Q: The target is the TNase-like domain-containing protein from Rhizobium smilacinae: MGCVFPGSASSAEPLDKNYVRSLAVPEHVVFVMEYRQADQSVADREGLRSKAAFSSVSSTEFAVDQKRHIQLYGVEPCSGAITVRREGYVGSCENYARAQLEILLKHPGVVFCRAFIDQRGKSRQQATCFAYHNFPGRLNSIDMLEEQLVSIGALRLSRSKVGKPLRPDLEEAEQIAKKNAFGLWEGSGEKP

The starting minibinder is: MTKKQYEKLMKVLKELLKLVKSGKMKPGDAWIYVQLLKFKLAIDEGYDPKELYKEMKKFKKSL

A: All structures and binding changes here are computed predictions, with nothing measured in the lab.

Q: How does a mutant with p.Ile32Ala, p.Tyr33Glu and p.Gln35Arg bind compared with the starting design?

A: It is predicted to bind more weakly, so the start remains the current lead. These positions in the binder's second helix originally touch the target: Ile32 at Lys106 and His107, Tyr33 at Phe135, Pro136 and Leu139, and Gln35 at Ile103. The mutant has no reliable pose. Trimming one side chain and adding charges beside nonpolar surfaces could each contribute.

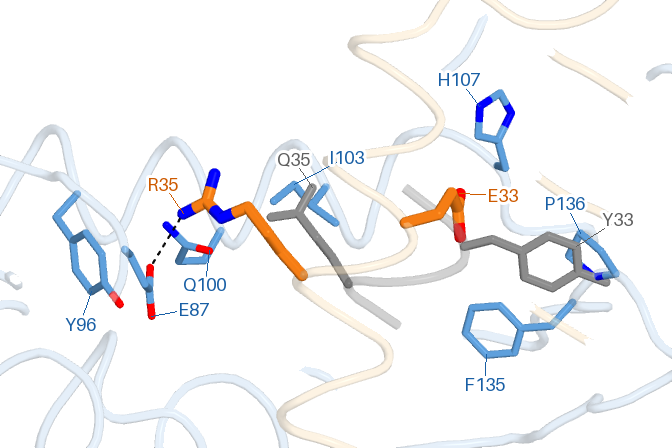
p.Tyr33Glu and p.Gln35Arg near target Ile103, Phe135 and Pro136, with old side chains gray, new ones orange and target residues blue. The close-ups each come from a single predicted structure, whose polar contacts are dashed; the description keeps to bonds found in a majority of the models.

Q: Would p.Lys3Glu, p.Asp29Glu and p.Tyr33Glu give me a better binder?

A: No, a worse one is predicted, again without a dependable pose. Binder Lys3, in the first helix, has no steady contact, but Asp29 hydrogen-bonds to target His107, and Tyr33 to the backbone of target Pro136. Both mutants so far replace Tyr33's ring with an acid, making that a suspect.

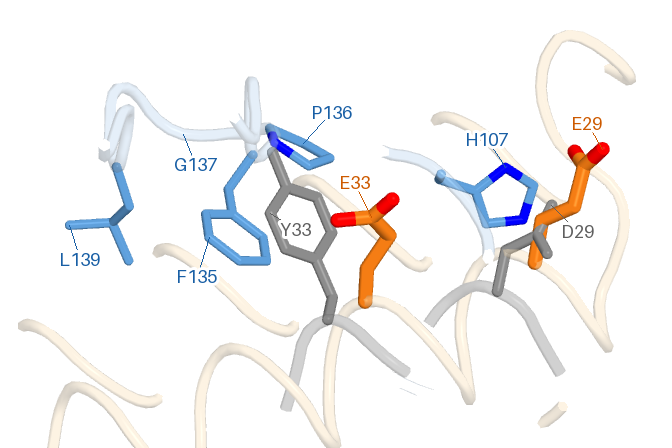
p.Tyr33Glu and p.Asp29Glu near target His107, Phe135 and Pro136.

Q: Do p.Met25Gln, p.Asp29Gln and p.Tyr33Phe improve binding?

A: No, they worsen predicted binding and leave the placement uncertain. Binder Met25, in a loop, only grazes target Pro136. Phenylalanine keeps the ring at 33 but lacks the hydroxyl, while glutamine lengthens and neutralizes residue 29. Their effects cannot be separated.

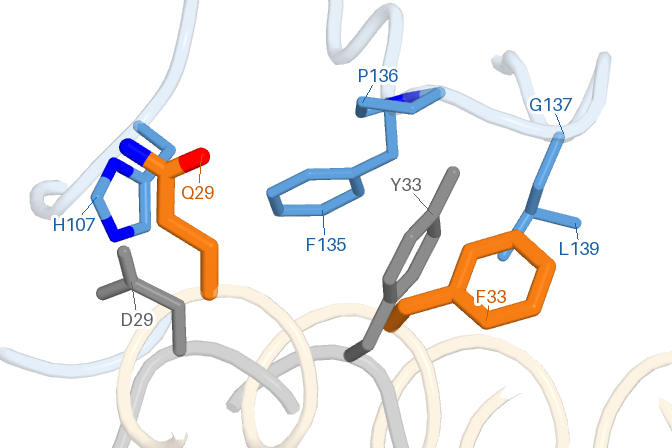
p.Tyr33Phe and p.Asp29Gln near target His107 and Phe135, with the mutant laid onto the earlier pose.

Q: What does p.Leu36Phe do to binding?

A: Nothing notable is predicted, so it is not kept. Either side chain rests against target Leu104, His133 and Phe135, suggesting room for a larger hydrophobic group. Elsewhere, binder Glu15 and Lys40 gain contacts while Leu37 and Ala42 lose theirs.

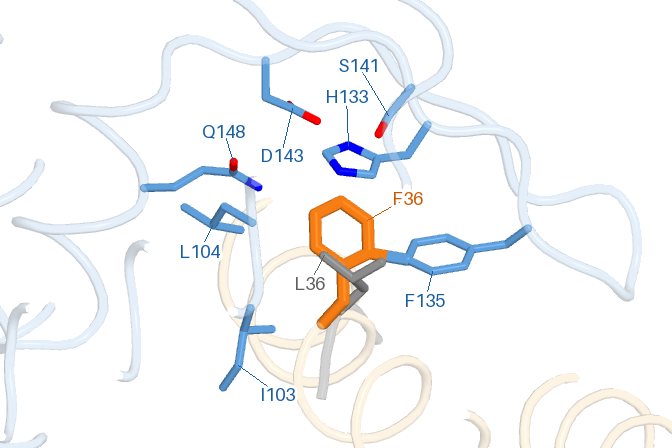
p.Leu36Phe among target Leu104, His133 and Phe135.

Q: How does the p.Gln35Ile mutant compare with the current lead?

A: It binds more weakly in the prediction. Binder Gln35 lies against target Ile103, so a hydrophobic replacement looks reasonable, yet no convincing pose emerges. Isoleucine's branching near the backbone may fit poorly, though the contacts do not settle this.

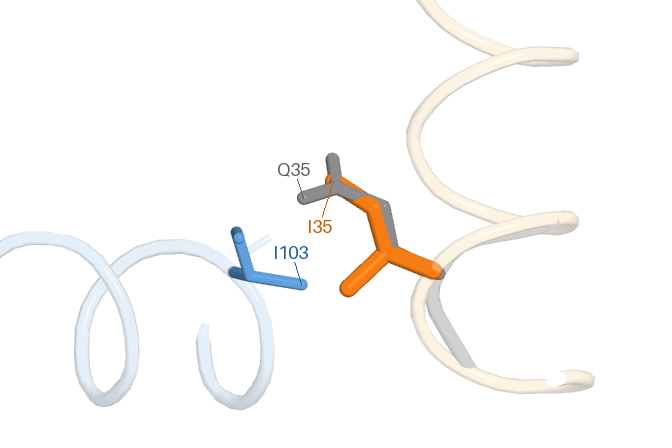
p.Gln35Ile beside target Ile103, with the mutant laid onto the earlier pose.

Q: Would p.Asp29Leu make a better binder?

A: No, it is expected to make a worse one, and its pose is unresolved. Leucine is about the size of aspartate but cannot provide the side-chain hydrogen bond to target His107.

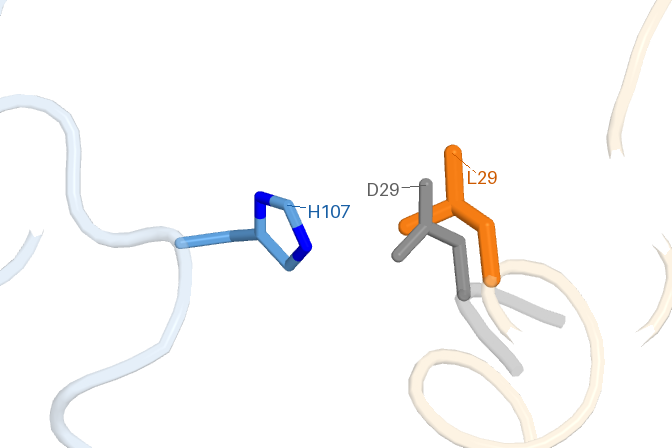
p.Asp29Leu beside target His107.

Q: Does p.Asp29Gly improve binding?

A: No, predicted binding worsens, with no trustworthy pose. Glycine also gives up the bond to target His107 and may loosen the helix. With leucine and glycine each weaker alone, aspartate's polar group seems to matter in the starting design.

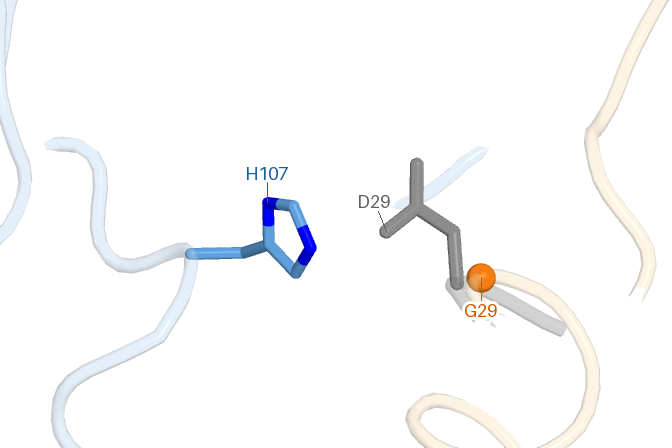
p.Asp29Gly beside target His107.

Q: What does p.Lys11Arg do to binding?

A: It greatly strengthens predicted binding, and this mutant becomes the current lead. Lys11, in the binder's first helix, has no steady contact, whereas arginine hydrogen-bonds to the backbone of target Gly137. Binder Glu15 now also packs against target Pro136 and Gly137, and Leu16 against Pro136, although Leu37, Ala42 and Ile43 lose contacts. Arginine's longer reach and extra hydrogen-bond donors probably help fasten the first helix to this loop.

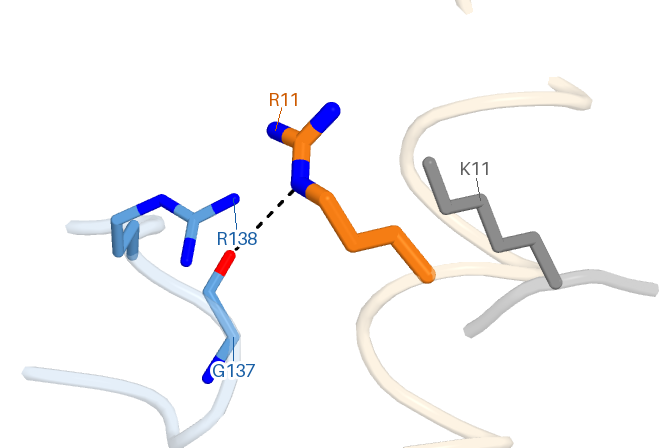
p.Lys11Arg beside target Gly137 and Arg138.

Q: How does the p.Tyr33Trp mutant bind relative to that lead?

A: It is predicted to bind more tightly and becomes the current lead. Binder Tyr33 now sits against target His107, Phe135 and Pro136; tryptophan keeps these and adds Asn134. Binder Leu36 also reaches target His107, while Ile43 loses target Glu147. The larger ring system likely covers this patch more fully.

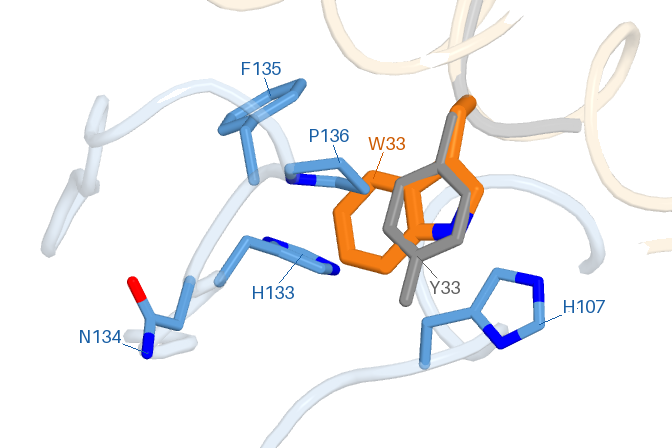
p.Tyr33Trp against target His107, Asn134, Phe135 and Pro136.

Q: Would adding p.Lys38Arg give me a better binder?

A: No, an equivalent one is predicted, so the lead stands. From the second helix, both lysine and arginine form a salt bridge with target Glu87 and a hydrogen bond to target Gln100. Either long, positive side chain appears sufficient.

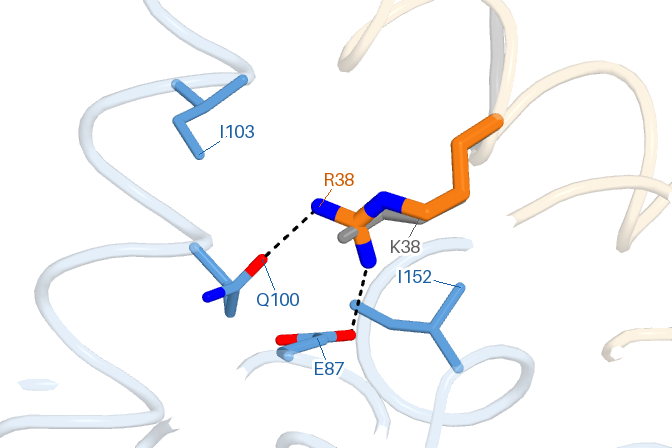
p.Lys38Arg near target Glu87 and Gln100.

Q: Do p.Ser22Gly, p.Trp33Phe and p.Tyr53Arg improve binding?

A: No, they make predicted binding far worse. Binder position 22 has no steady contact either way. Phe33 keeps target His107 and Phe135 but loses Asn134 and Pro136. Tyr53, in the binder's third helix, packs against target Arg86 and Glu87 and hydrogen-bonds to the latter; arginine holds neither. Both aromatic losses plausibly matter, in unknown shares.

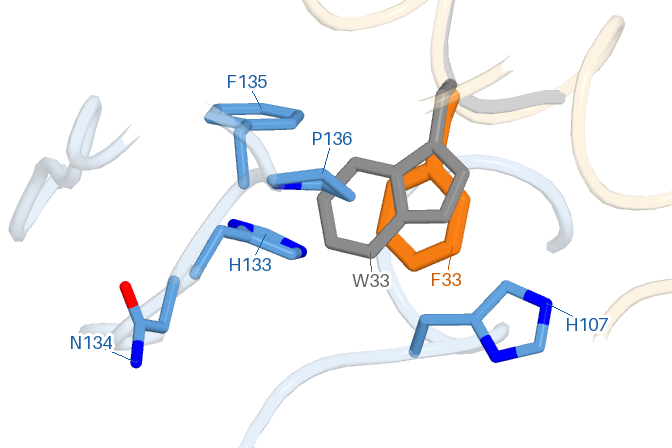
p.Trp33Phe near target His107, Asn134, Phe135 and Pro136.

Q: What do p.Tyr6Lys, p.Lys38Arg and p.Phe39Leu do to binding?

A: They strengthen it in the prediction, and all three pass into the current lead. Position 6, in the first helix, has no steady contact before or after, and Arg38 keeps lysine's partners. Leu39 retains phenylalanine's packing against target Ile103, Leu104 and Ile152, gives up Gln100 and Leu149, and hydrogen-bonds to Gln148 through its backbone. Binder Lys8, Leu36 and Lys40 gain contacts while Pro49 loses one. The smaller leucine may let the helix settle better, but it is never tested alone.

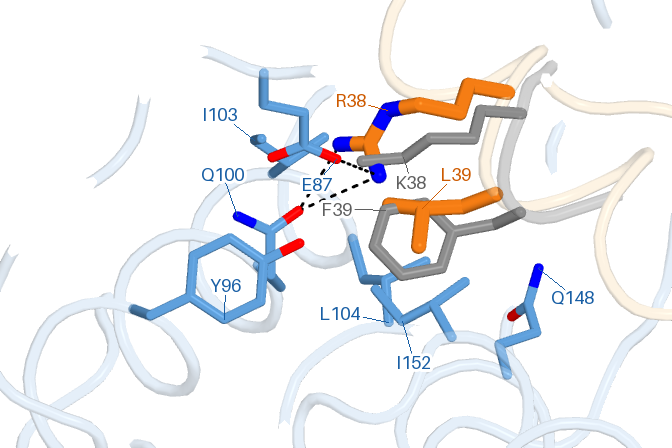
p.Phe39Leu and p.Lys38Arg near target Glu87, Gln100, Leu104 and Gln148.

Q: How does a mutant with p.Asp29Ser, p.Ile32Phe and p.Leu36Met compare?

A: It is predicted to bind far more weakly, with no settled pose. In the lead, binder Asp29 only brushes target His107 and Ile32 leans on target Lys106, while Leu36 is surrounded by target Ile103, Leu104, Lys106, His107, His133 and Phe135. Reshaping this cluster may spoil its fit, but no single substitution can be blamed, and position 36 tolerates phenylalanine in the starting design.

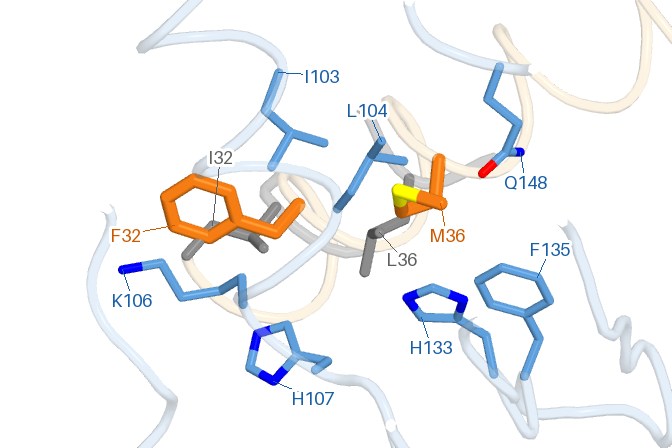
p.Leu36Met and p.Ile32Phe near target Leu104, Lys106, His107 and Phe135.

Q: Would p.Lys8Leu give me a better binder?

A: No, the prediction is for an equivalent one, and it is not kept. Both residues pack against target Leu139 from the first helix, so lysine's hydrocarbon stem seems to serve as well as leucine. Binder Arg11 and Val12 lose some packing without evident cost.

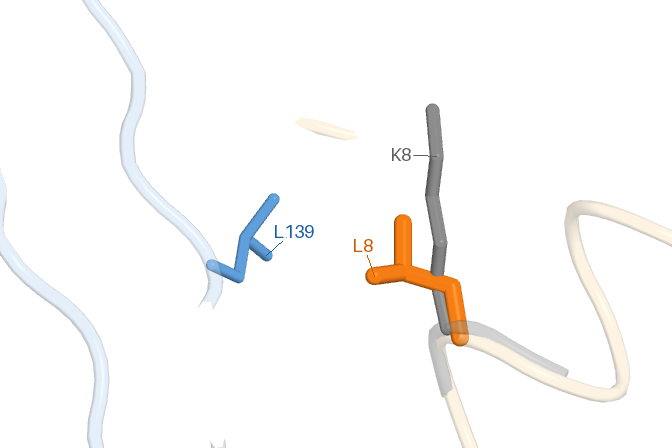
p.Lys8Leu beside target Leu139.

Q: Do p.Lys8Arg, p.Asp29Glu and p.Arg38His improve binding?

A: No, predicted binding is far worse, and the binder shifts position. Arg8 hardly reaches target Leu139. His38 loses target Glu87 and Gln100 and only skims Asn180 and Phe182. Glu29 gains a salt bridge with target Lys106, but binder Arg11 and Glu15 lose contacts with the target's Pro136–Gly137 loop. Histidine, shorter and mostly uncharged, may be a poor anchor, though any of the three could drive the shift.

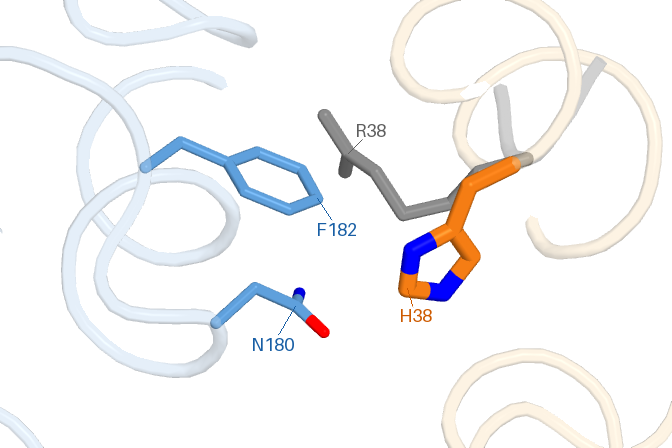
p.Arg38His near target Asn180 and Phe182, with the old binder laid onto the new pose.

Q: What does p.Arg38Lys do to binding?

A: Predicted binding holds steady, and the lead keeps arginine. Lysine preserves the links to target Glu87 and Gln100. This suggests that the earlier three-way gain comes from p.Phe39Leu, p.Tyr6Lys or both.

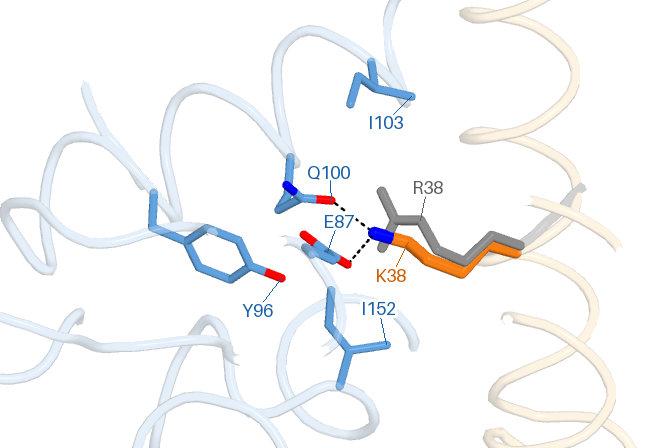
p.Arg38Lys near target Glu87 and Gln100.

Q: How does a mutant with p.Arg11Ala, p.Leu19Ala and p.Arg38Gln bind compared with the current lead?

A: Far more weakly, according to the prediction, and without a credible pose. The alanines remove first-helix side chains that hold target Gly137 and Pro136, and glutamine cannot form a salt bridge with target Glu87. Weakening two separate anchors probably explains it, though neither is isolated.

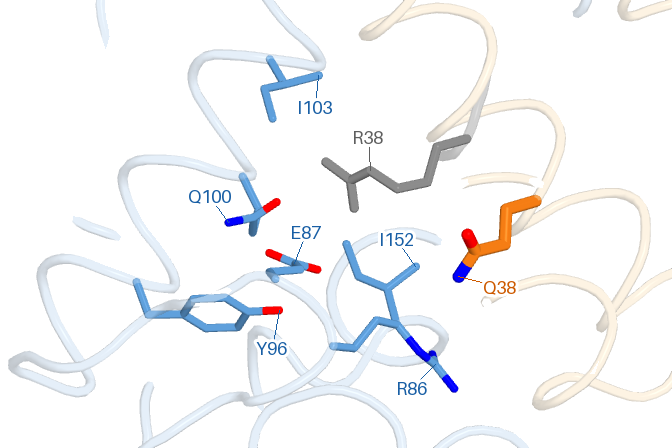
p.Arg38Gln near target Glu87 and Gln100.

Q: Which design is best overall?

A: The one carrying p.Tyr6Lys, p.Lys11Arg, p.Tyr33Trp, p.Lys38Arg and p.Phe39Leu, which has a confidently modelled interface and is predicted to bind far better than the start.

Its sequence is: MTKKQKEKLMRVLKELLKLVKSGKMKPGDAWIWVQLLRLKLAIDEGYDPKELYKEMKKFKKSL

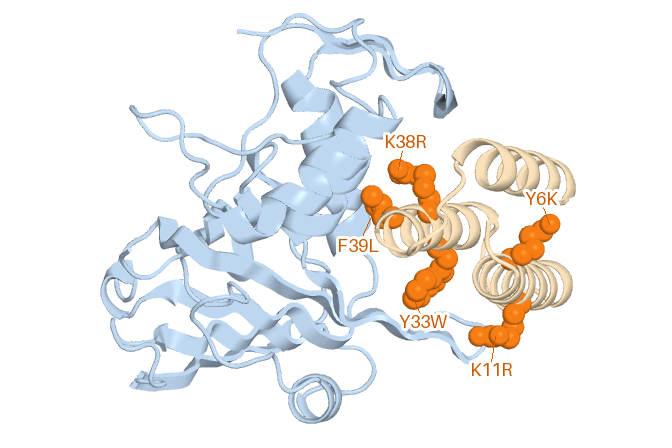
The final complex, with the target pale blue, the binder pale orange and side chains that differ from the start as orange spheres.

Q: What does this target want from a binder?

A: The predictions favor a grip on the target's Pro136–Gly137 loop, with binder Arg11 hydrogen-bonding to its backbone and Glu15, Leu16 and Leu19 packing alongside. They favor a large aromatic, Trp33, against target His107 and Asn134 through Pro136, and hydrophobic side chains at binder 36 and 39 against target Ile103 and Leu104. Target Glu87 is served by either lysine or arginine at binder 38, with Tyr53 beside it. Binder position 8 accepts lysine or leucine.

They disfavor replacing binder Asp29 with leucine or glycine, or Gln35 with isoleucine, at least in the starting design. Less certainly, since the evidence comes from combined substitutions, they argue against shrinking or acidifying residue 33, removing the positive charge at 38, losing Tyr53, or trimming the side chains that hold the target's loop.